# Side-chain changes in an antibody Fv against a 4Fe-4S ferredoxin-type domain-containing protein

Target, a 4Fe-4S ferredoxin-type domain-containing protein: MLSKKVIFTFSPQNVERPVTYQLIKDYNLWVNILQAKFEPSLGGKLVLELKGEDKQIKEGLNFVRQIGVGIELLEQEVLWDEKKCIDCGACISICPTGVLSLDKETFKLKFDYEKCIVCGNCVEACPLQAIKVIF

Starting Fv, numbered sequentially along its heavy (H:) and light (L:) chains: VH: EVQLVQSGAEVKKPGSSVKVSCKASGYNSRIRAISWVRQAPGQGLEWMGVIDASLDLTNYAQKFQGRVTITADESTSTAYMELSSLRSEDTAVYYCARLMKKNGVVAEYWGQGTLVTVSS VL: NFMLTQPHSVSESPGKTVTISCTRSSGNIGDYFVQWYQQRPGSAPTTVIYENNKRPSGVPDRFSGSIDSSSNSASLTISGLKTEDEADYYCQSSDGISSSDVFGGGTKLTVL

Structure prediction before any mutation:
């Protein structure tokens, strides 16, 4: 029996899809909700822990992907809340891989998630707590 | 702006295998999820399978199960599709497509296509 | 499994409007997103509609998509037809039994 932690991203059109019910009933998975945030006009995000047989987990995840829900594997991701960010740049100097920078024309913060190694240094540097590590 | 660049055209004999590559380049060029679709001459599009390396997910159309292998090398941002036991009916243009991050069924970018001709 | 049925061809004059249908054989068309792809001769497909009715950046607003639950179909509508719209058009959808995406058979649009 395997365990996977995943992030589901729902569009506003998908937000009412009962994916946790179907994962349990149709794919025989144990499902635990670690985080959930849904806003009807903006869609939603659901962080789950799934337990079951490898084949059933893969089939269940493929089902969720097939209905258009976005899926990412949760591997201690760093999240940046642009709404809380004031583009002050305090986090830039502490990033070991150059993930964070200011746009030279707009002076807004840029966050290149693909270069991130999830060190967490930027979380402590942000005065508005706009950056979080997610499990 | 992601570009998907596929390997060149190939001519193969029946019973052999072909391996087509699909390299992602440009800003934000990680391969993430790649779907493979083929098109026989004068025919429509036919889905072959998908790989999402981050989820350890590969999934193949039932028609190709057992003959197709889709793999990815994240260090080179390259996906591969290998089709074995080739037949003349496998003559087609083979396309790769990168799927949207937030919608795993939507092709966002397409490769230029690779013509594979199977003839004796 | 299910099929997506498209007309084999449609034609219309420049400046007019054309609608291409995509009928789902089983299951509900509204339960899964429908995409539309354009393929000009000799070229790779490009996405013109995704998630039923959304346009990727760079696709003109004269392209629109819709869903009709009563006929179990999706439609691609192209208004203000231009000769450059002459292409093959494919709808695509899926079902919740995880293994396959399905394309429609394709529709050749001729602009006369």
């Amino acid at each position: 029996m395997l365990s996977k932690k995943v992030i589901f991203t729902f569009s506003p059109q998908n937000v009412e899809r009962p994916v946790t019910y179907q994962l349990i009933k149709d794919y025989n998975l144990w499902v635990n909700i670690l985080q959930a945030k849904f806003e009807p006009s903006l869609g939603g995000k659901l962080v789950l822990e799934l337990k079951g047989e490898d084949k059933q987990i893969k089939e269940g995840l493929n089902f969720v992907r097939q209905i258009g829900v976005g899926i990412e594997l949760l591997e201690q991701e760093v999240l940046w809340d642009e709404k809380k960010c004031i583009d002050c740049g305090a986090c830039i100097s502490i990033c070991p891989t150059g993930v964070l920078s200011l746009d030279k024309e707009t002076f807004k913060l840029k966050f290149d998630y693909e270069k991130c190694i999830v060190c967490g240094n930027c979380v402590e540097a942000c005065p508005l707590q706009a950056i979080k590590v997610i499990f | 702006e992601v570009q998907l660049v596929q390997s060149g055209a190939e001519v193969k004999k029946p019973g052999s295998s072909v391996k087509v590559s699909c390299k992602a380049s440009g800003y934000n060029s990680r391969i993430r999820a790649i779907s493979w679709v083929r098109q026989a001459p004068g025919q429509g599009l036919e889905w072959m399978g998908v790989i999402d390396a981050s989820l350890d997910l590969t999934n193949y159309a039932q028609k190709f199960q057992g003959r197709v292998t889709i793999t990815a090398d994240e260090s080179t941002s390259t996906a591969y599709m290998e089709l074995s036991s080739l037949r003349s009916e496998d003559t087609a243009v083979y396309y790769c497509a990168r799927l949207m991050k937030k919608n795993g069924v939507v092709a966002e970018y397409w490769g230029q296509g690779t013509l594979v001709t199977v003839s004796s | 499994n299910f099929m997506l049925t498209q007309p084999h061809s449609v034609s219309e004059s420049p400046g007019k409007t054309v609608t291409i249908s995509c009928t789902r054989s089983s299951g509900n068309i509204g339960d899964y997103f429908v995409q539309w792809y354009q393929q000009r001769p000799g070229s790779a497909p490009t996405t013109v509609i995704y998630e039923n009715n959304k346009r990727p950046s760079g696709v003109p607003d004269r392209f629109s998509g819709s869903i009709d639950s009563s006929s179990n179909s999706a439609s691609l509508t192209i208004s203000g037809l231009k000769t450059e719209d002459e292409a093959d058009y494919y709808c695509q959808s899926s079902d919740g039994i995880s293994s396959s995406d399905v394309f429609g058979g394709g529709t050749k649009l001729t602009v006369l």

All structures and effects on binding described here were a prediction model's estimates, not measurements.

## The CDR loops and the target's K58–Q66 stretch

The first mutant, L:N52H with L:D95L, ranked far worse than the start, which remained the working design. L:N52 had only grazed target Q13, and L:D95 target Q66 (target residues carry no prefix). The mutant could not be placed reliably, and such light contacts did not explain the loss.

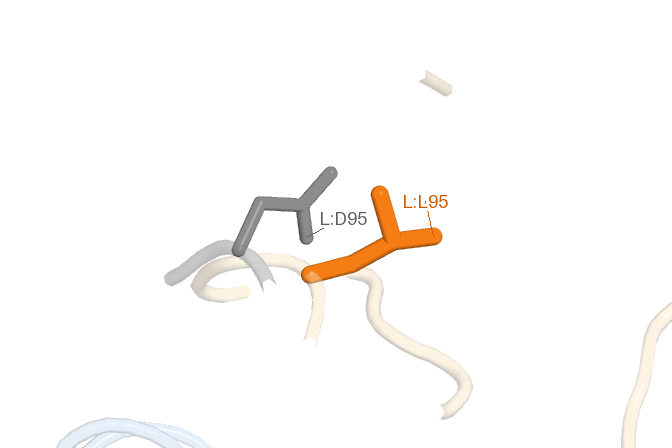
L:D95L laid onto the earlier pose, with the old side chain gray, the new one orange and no target residue (blue in other close-ups) near enough to draw. These views use one predicted model apiece and draw its polar contacts as dashes; the discussion ignores those that don't recur across predictions.

H:G104D with H:V105S ranked about the same as the working design and was not kept. The aspartate preserved a backbone hydrogen bond to R65 and also leaned against that residue, while serine lay against Q66 as valine had. New contacts, including a salt bridge from L:D101 to R65, may have offset the loss of the bridge between H:K101 and E72.

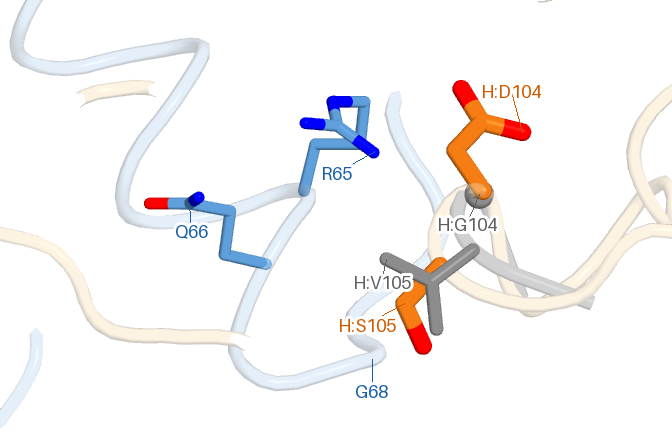
H:G104D and H:V105S with target R65, Q66 and G68.

The mutant carrying H:D56S and L:S98G was predicted to bind far worse. H:D56 had formed a salt bridge with K58, whereas L:S98 had no stable partner. No dependable pose emerged. Losing the charge pair was a plausible cause, although added loop flexibility from the glycine could also have contributed.

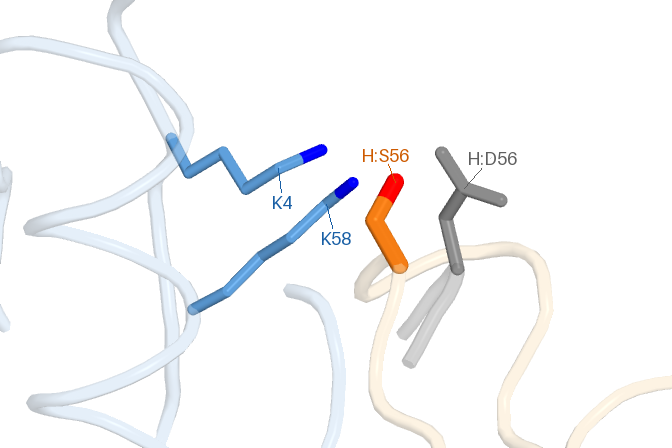
H:D56S with target K4 and K58.

Pairing H:V105I with L:S98G also underperformed badly in silico, leaving the binding mode uncertain. H:V105 had rested against Q66, where the larger isoleucine may not have fitted. Because this mutant shared L:S98G with the previous one, the glycine could equally have accounted for both losses.

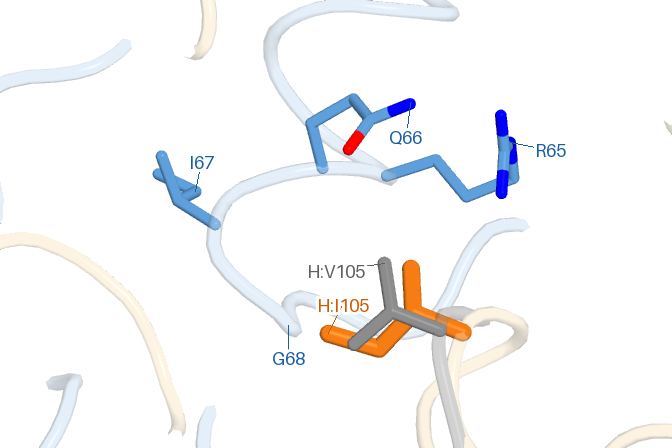
H:V105I laid onto the earlier pose, beside target R65, Q66, I67 and G68.

## Heavy-chain CDR1

H:N28H alone ranked worse. The asparagine had made no consistent contact with the target, and the mutant had no reliable placement, so the contacts offered no explanation.

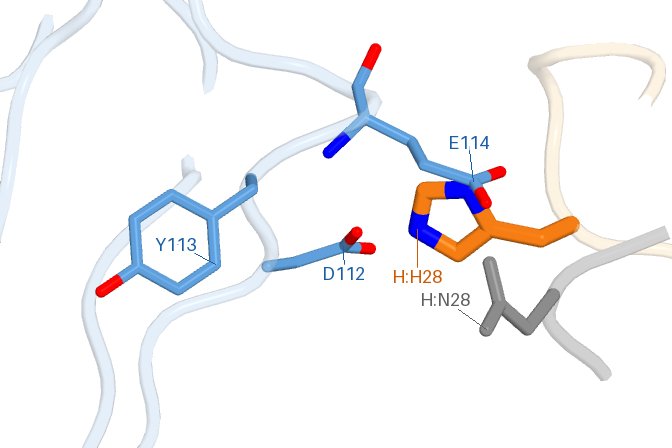
H:N28H laid onto the earlier pose, with target D112, Y113 and E114.

H:A33D was predicted to bind better and entered the working design. Neither alanine nor aspartate touched the target consistently, but H:L57 now lay against K58, and L:D101 formed a salt bridge with R65. The benefit may have been indirect, with the added negative charge suiting a target helix that presented both of these basic residues.

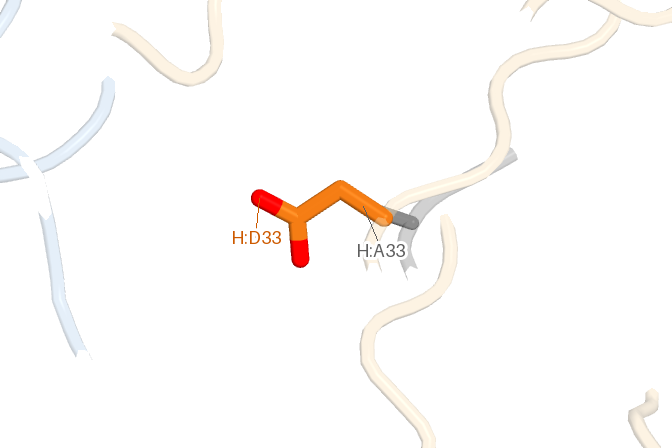
H:A33D, with no target residue near enough to draw.

## Light-chain contacts near Q13 and N62

L:K54Q with L:S99N ranked far worse than the new working design. L:K54 had hydrogen-bonded to Q13, and L:S99 had brushed N62 and Q66. With no trustworthy pose for the mutant, this comparison could not separate the two changes.

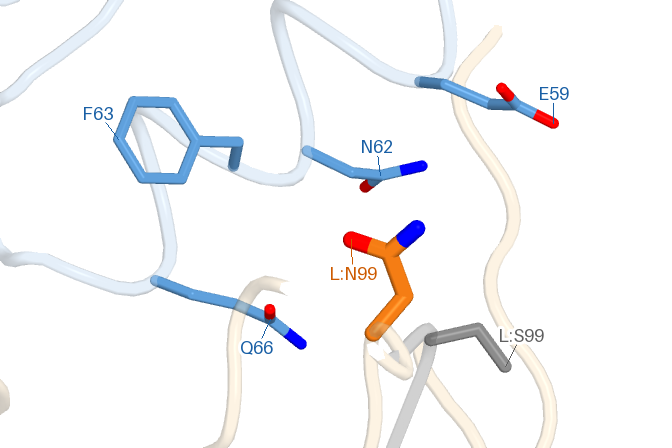
L:S99N with target E59, N62, F63 and Q66.

L:S99N by itself was likewise predicted to bind far worse, again without a settled pose. This change was therefore sufficient for a large loss. The serine's light contact with N62 and Q66 may have concealed a tight space, with room for a hydroxyl but not an amide.

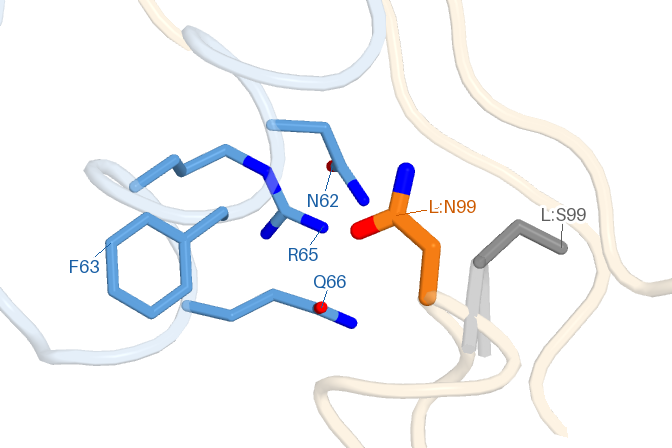
L:S99N laid onto the earlier pose, beside target N62, F63, R65 and Q66.

## Heavy-chain loops along the G70–L73 strand

H:S54E with L:K54Q underperformed in silico and was set aside. The glutamate packed against L73, which serine had only skimmed, but the glutamine lost the hydrogen bond to Q13 and the Fv adopted a different pose. The shorter, neutral side chain at L:54 may have been unable to reach its former partner.

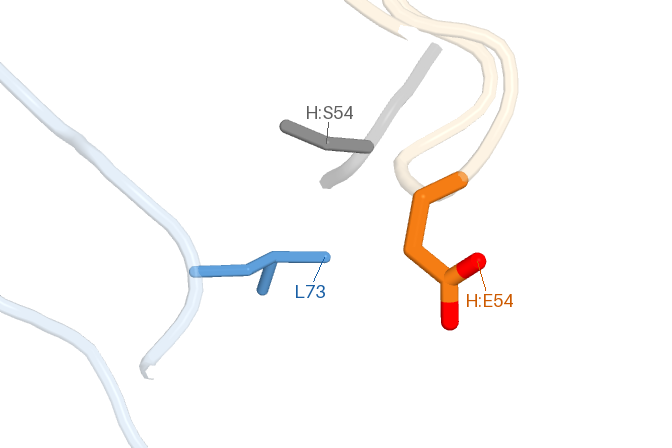
H:S54E with target L73.

H:S54E with H:K102P ranked better, and both changes were carried forward. Proline, which has no backbone NH, gave up the main-chain hydrogen bond to G70 and only grazed G68, V69 and G70. H:E54 sat near the like-charged E72, normally an unfavorable arrangement.

The pose shifted, however. H:R30 and H:R32 formed salt bridges with E72 in place of H:K101, and H:R32 also hydrogen-bonded to the I71 backbone. These gains presumably outweighed the costs, which included the packing of H:N59 against N62 and of H:N103 against G68. Neither change was tested alone, so the credit belonged to the pair.

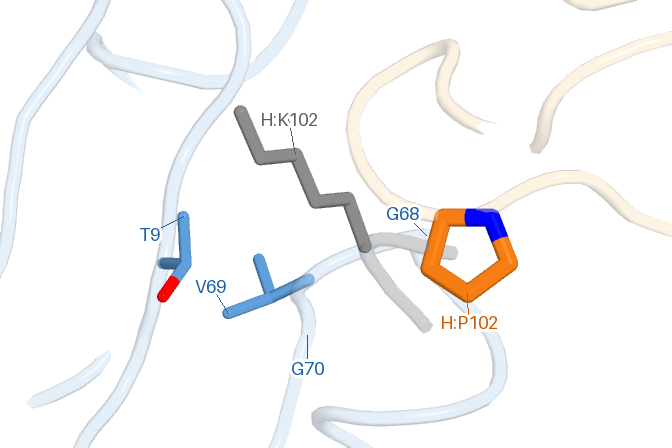
H:K102P with target T9, G68, V69 and G70.

The mutant combining H:E54N and H:M100A was predicted to bind worse. Asparagine removed the like-charge pairing and lightly touched E72 and L73, and L:N52 gained a hydrogen bond to Q13. Alanine, however, lost the methionine's glancing contacts with R65, Q66 and G68. The methionine may have filled useful space, or the glutamate may have helped to set the shifted pose.

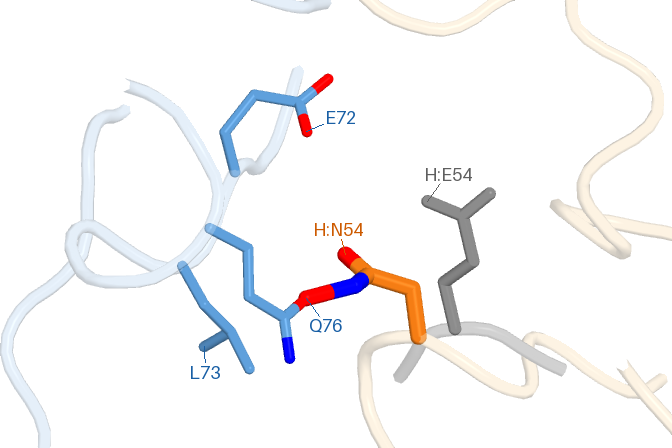
H:E54N with target E72, L73 and Q76.

## The N62–Q66 helix face and its surroundings

H:G104L with L:S99G performed about equally to the working design in silico and was not adopted. Neither residue at H:104 had a steady partner. Glycine at L:99 exchanged the serine's hydrogen bond to N62 for a backbone hydrogen bond to Q66, and L:S94 also bonded to Q66. Meanwhile H:N59 lost its hydrogen bond to N62, and H:L57 its packing against K58. Tolerance of glycine fitted the idea that L:99 needed to stay small.

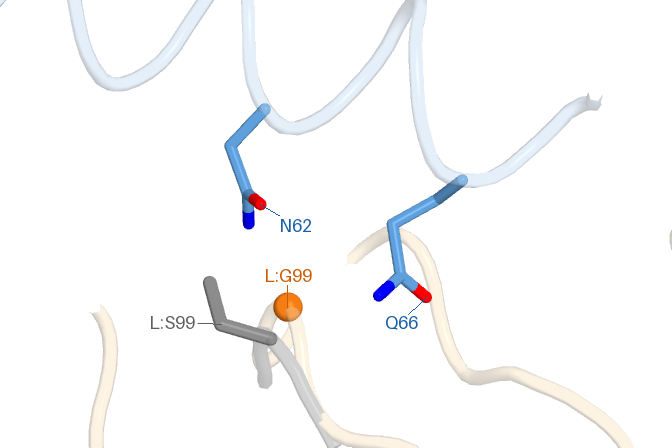
L:S99G with target N62 and Q66.

H:N103T with L:E51Q ranked far worse. H:N103 had packed against T9, and L:E51 had lightly touched S11 and Q13. The mutant could not be positioned with confidence. A β-branched residue next to H:P102 might have distorted the loop, but an effect of the lost light-chain charge could not be excluded.

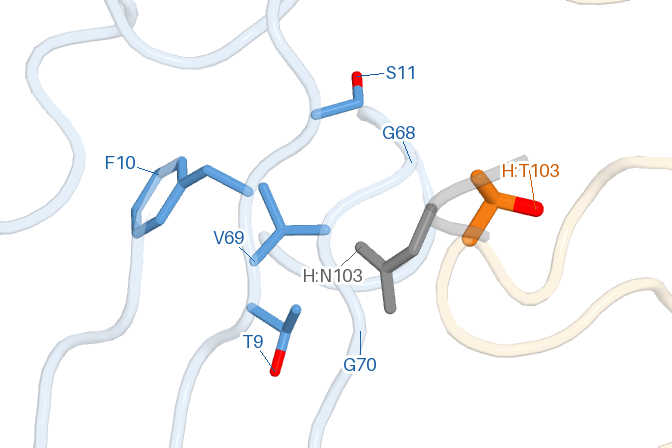
H:N103T laid onto the earlier pose, with target T9 to S11 and G68 to G70.

Predicted binding was also far worse for H:L57S with L:S94V, which gave no convincing pose. H:L57 had covered K58, L61 and N62, and L:S94 had sat against Q66. Serine probably left the helix's nonpolar patch uncovered, while valine replaced a hydroxyl with nonpolar bulk beside a polar amide. Either could have been costly.

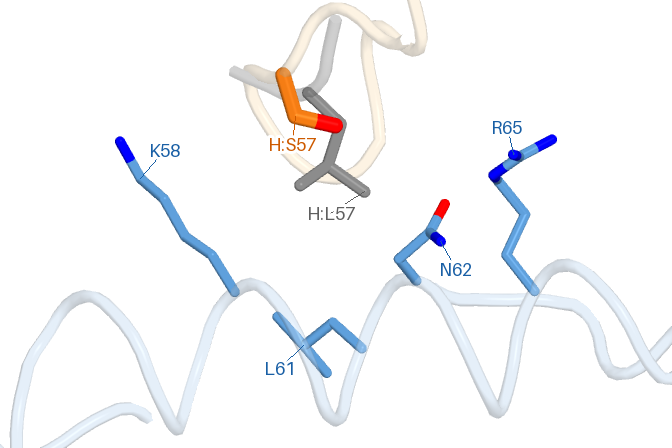
H:L57S laid onto the earlier pose, with target K58, L61, N62 and R65.

The single change L:G96R underperformed by a wide margin in silico. Glycine had skirted Y27, N62, F63 and Q66. Arginine packed against F63, and L:D101 gained a salt bridge with R65, but H:N59 and L:S99 both lost their hydrogen bonds to N62. The large side chain seemed to buy its new contact by disturbing the fit along the helix.

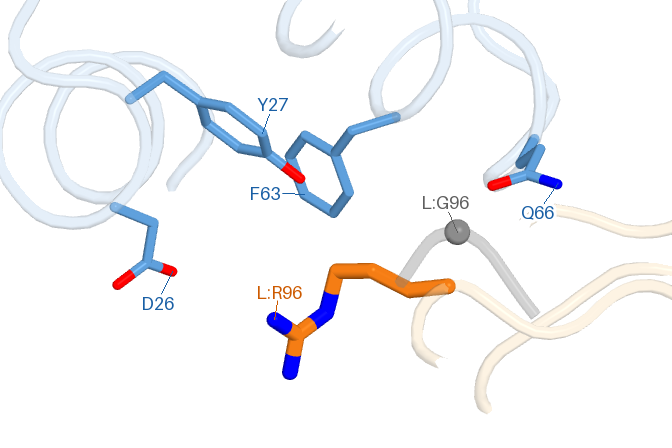
L:G96R with target D26, Y27, F63 and Q66.

H:L55Y with L:D95Y ranked far worse. H:L55 had nestled against I71 and L73, a good match of aliphatic side chains, while L:D95 had just reached Q66. No reliable complex was obtained. Tyrosine may have been too bulky for the strand's hydrophobic patch, although both mutants that replaced L:D95 fared badly, so that aspartate may also have mattered.

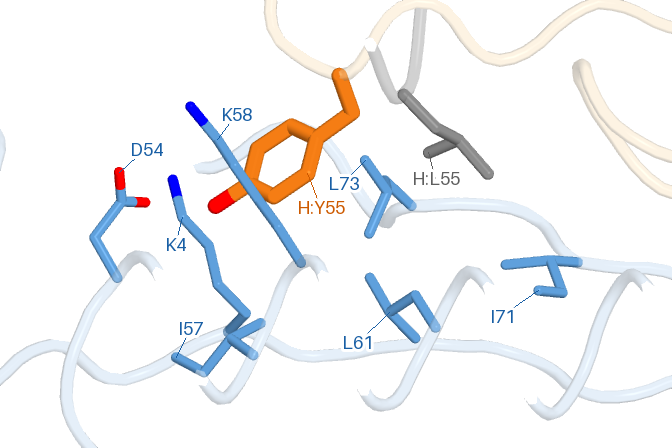
H:L55Y with target residues including K58, L61, I71 and L73.

H:L57I with L:D101T outperformed the working design in silico and replaced it. Isoleucine kept the packing against L61 and N62 but not K58. Threonine grazed Q66 as aspartate had, and L:S94 gained a hydrogen bond to Q66. A better hydrophobic fit or an improved polar arrangement could have been responsible, but the two changes were not separated.

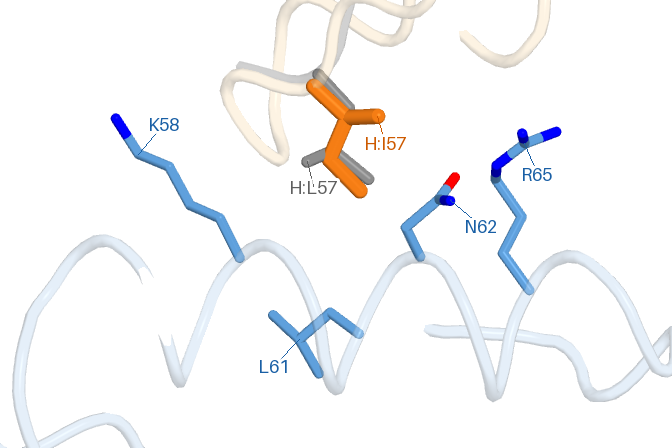
H:L57I with target K58, L61, N62 and R65.

## The interface as a whole

This last mutant was the best design overall and was predicted to bind far better than the start. It carried H:A33D, H:S54E, H:L57I, H:K102P and L:D101T.

Final Fv: VH: EVQLVQSGAEVKKPGSSVKVSCKASGYNSRIRDISWVRQAPGQGLEWMGVIDAELDITNYAQKFQGRVTITADESTSTAYMELSSLRSEDTAVYYCARLMKPNGVVAEYWGQGTLVTVSS VL: NFMLTQPHSVSESPGKTVTISCTRSSGNIGDYFVQWYQQRPGSAPTTVIYENNKRPSGVPDRFSGSIDSSSNSASLTISGLKTEDEADYYCQSSDGISSSTVFGGGTKLTVL

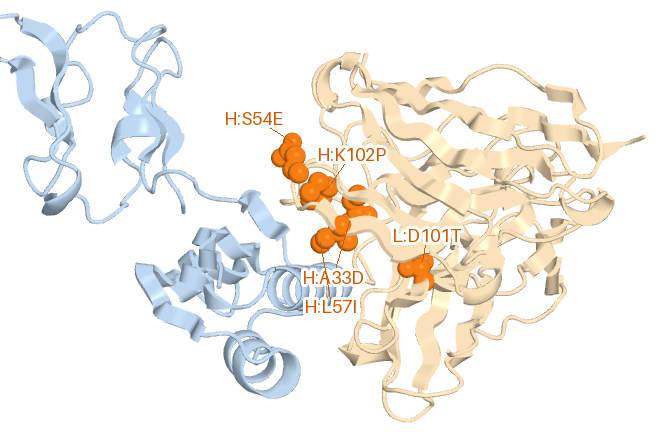
The whole final complex, with the target pale blue, the binder pale orange and side chains that differ from the start as orange spheres.

The predictions favored a binder that engaged both the target's helix and its G70–L73 strand, as the confidently modelled final complex did. Aliphatic side chains covered the nonpolar patches, with H:L55 on I71 and L73 and H:I57 on L61 and N62. Complementary charges flanked them: H:D56 paired with K58, H:R30 and H:R32 with E72, and H:D33, initially without a partner, with R65, against which H:V50 also packed.

Small polar residues suited the target's amides. H:N59 and L:S99 hydrogen-bonded to N62 and L:S94 to Q66, while L:N53 and L:E51 held Q13. Larger side chains supplied packing, with H:M100 on Q66, L:Y32 on Q66 and I67, and L:F33 on Q13, N14 and G68.

The predictions most clearly disfavored added bulk at L:96 and L:99, and to a lesser degree histidine at H:28. Paired changes argued more tentatively against serine at H:56 or H:57, tyrosine at H:55, glycine at L:98, and replacing L:K54 or L:D95. Near N62 and Q66, a light contact was no assurance of room for a larger side chain.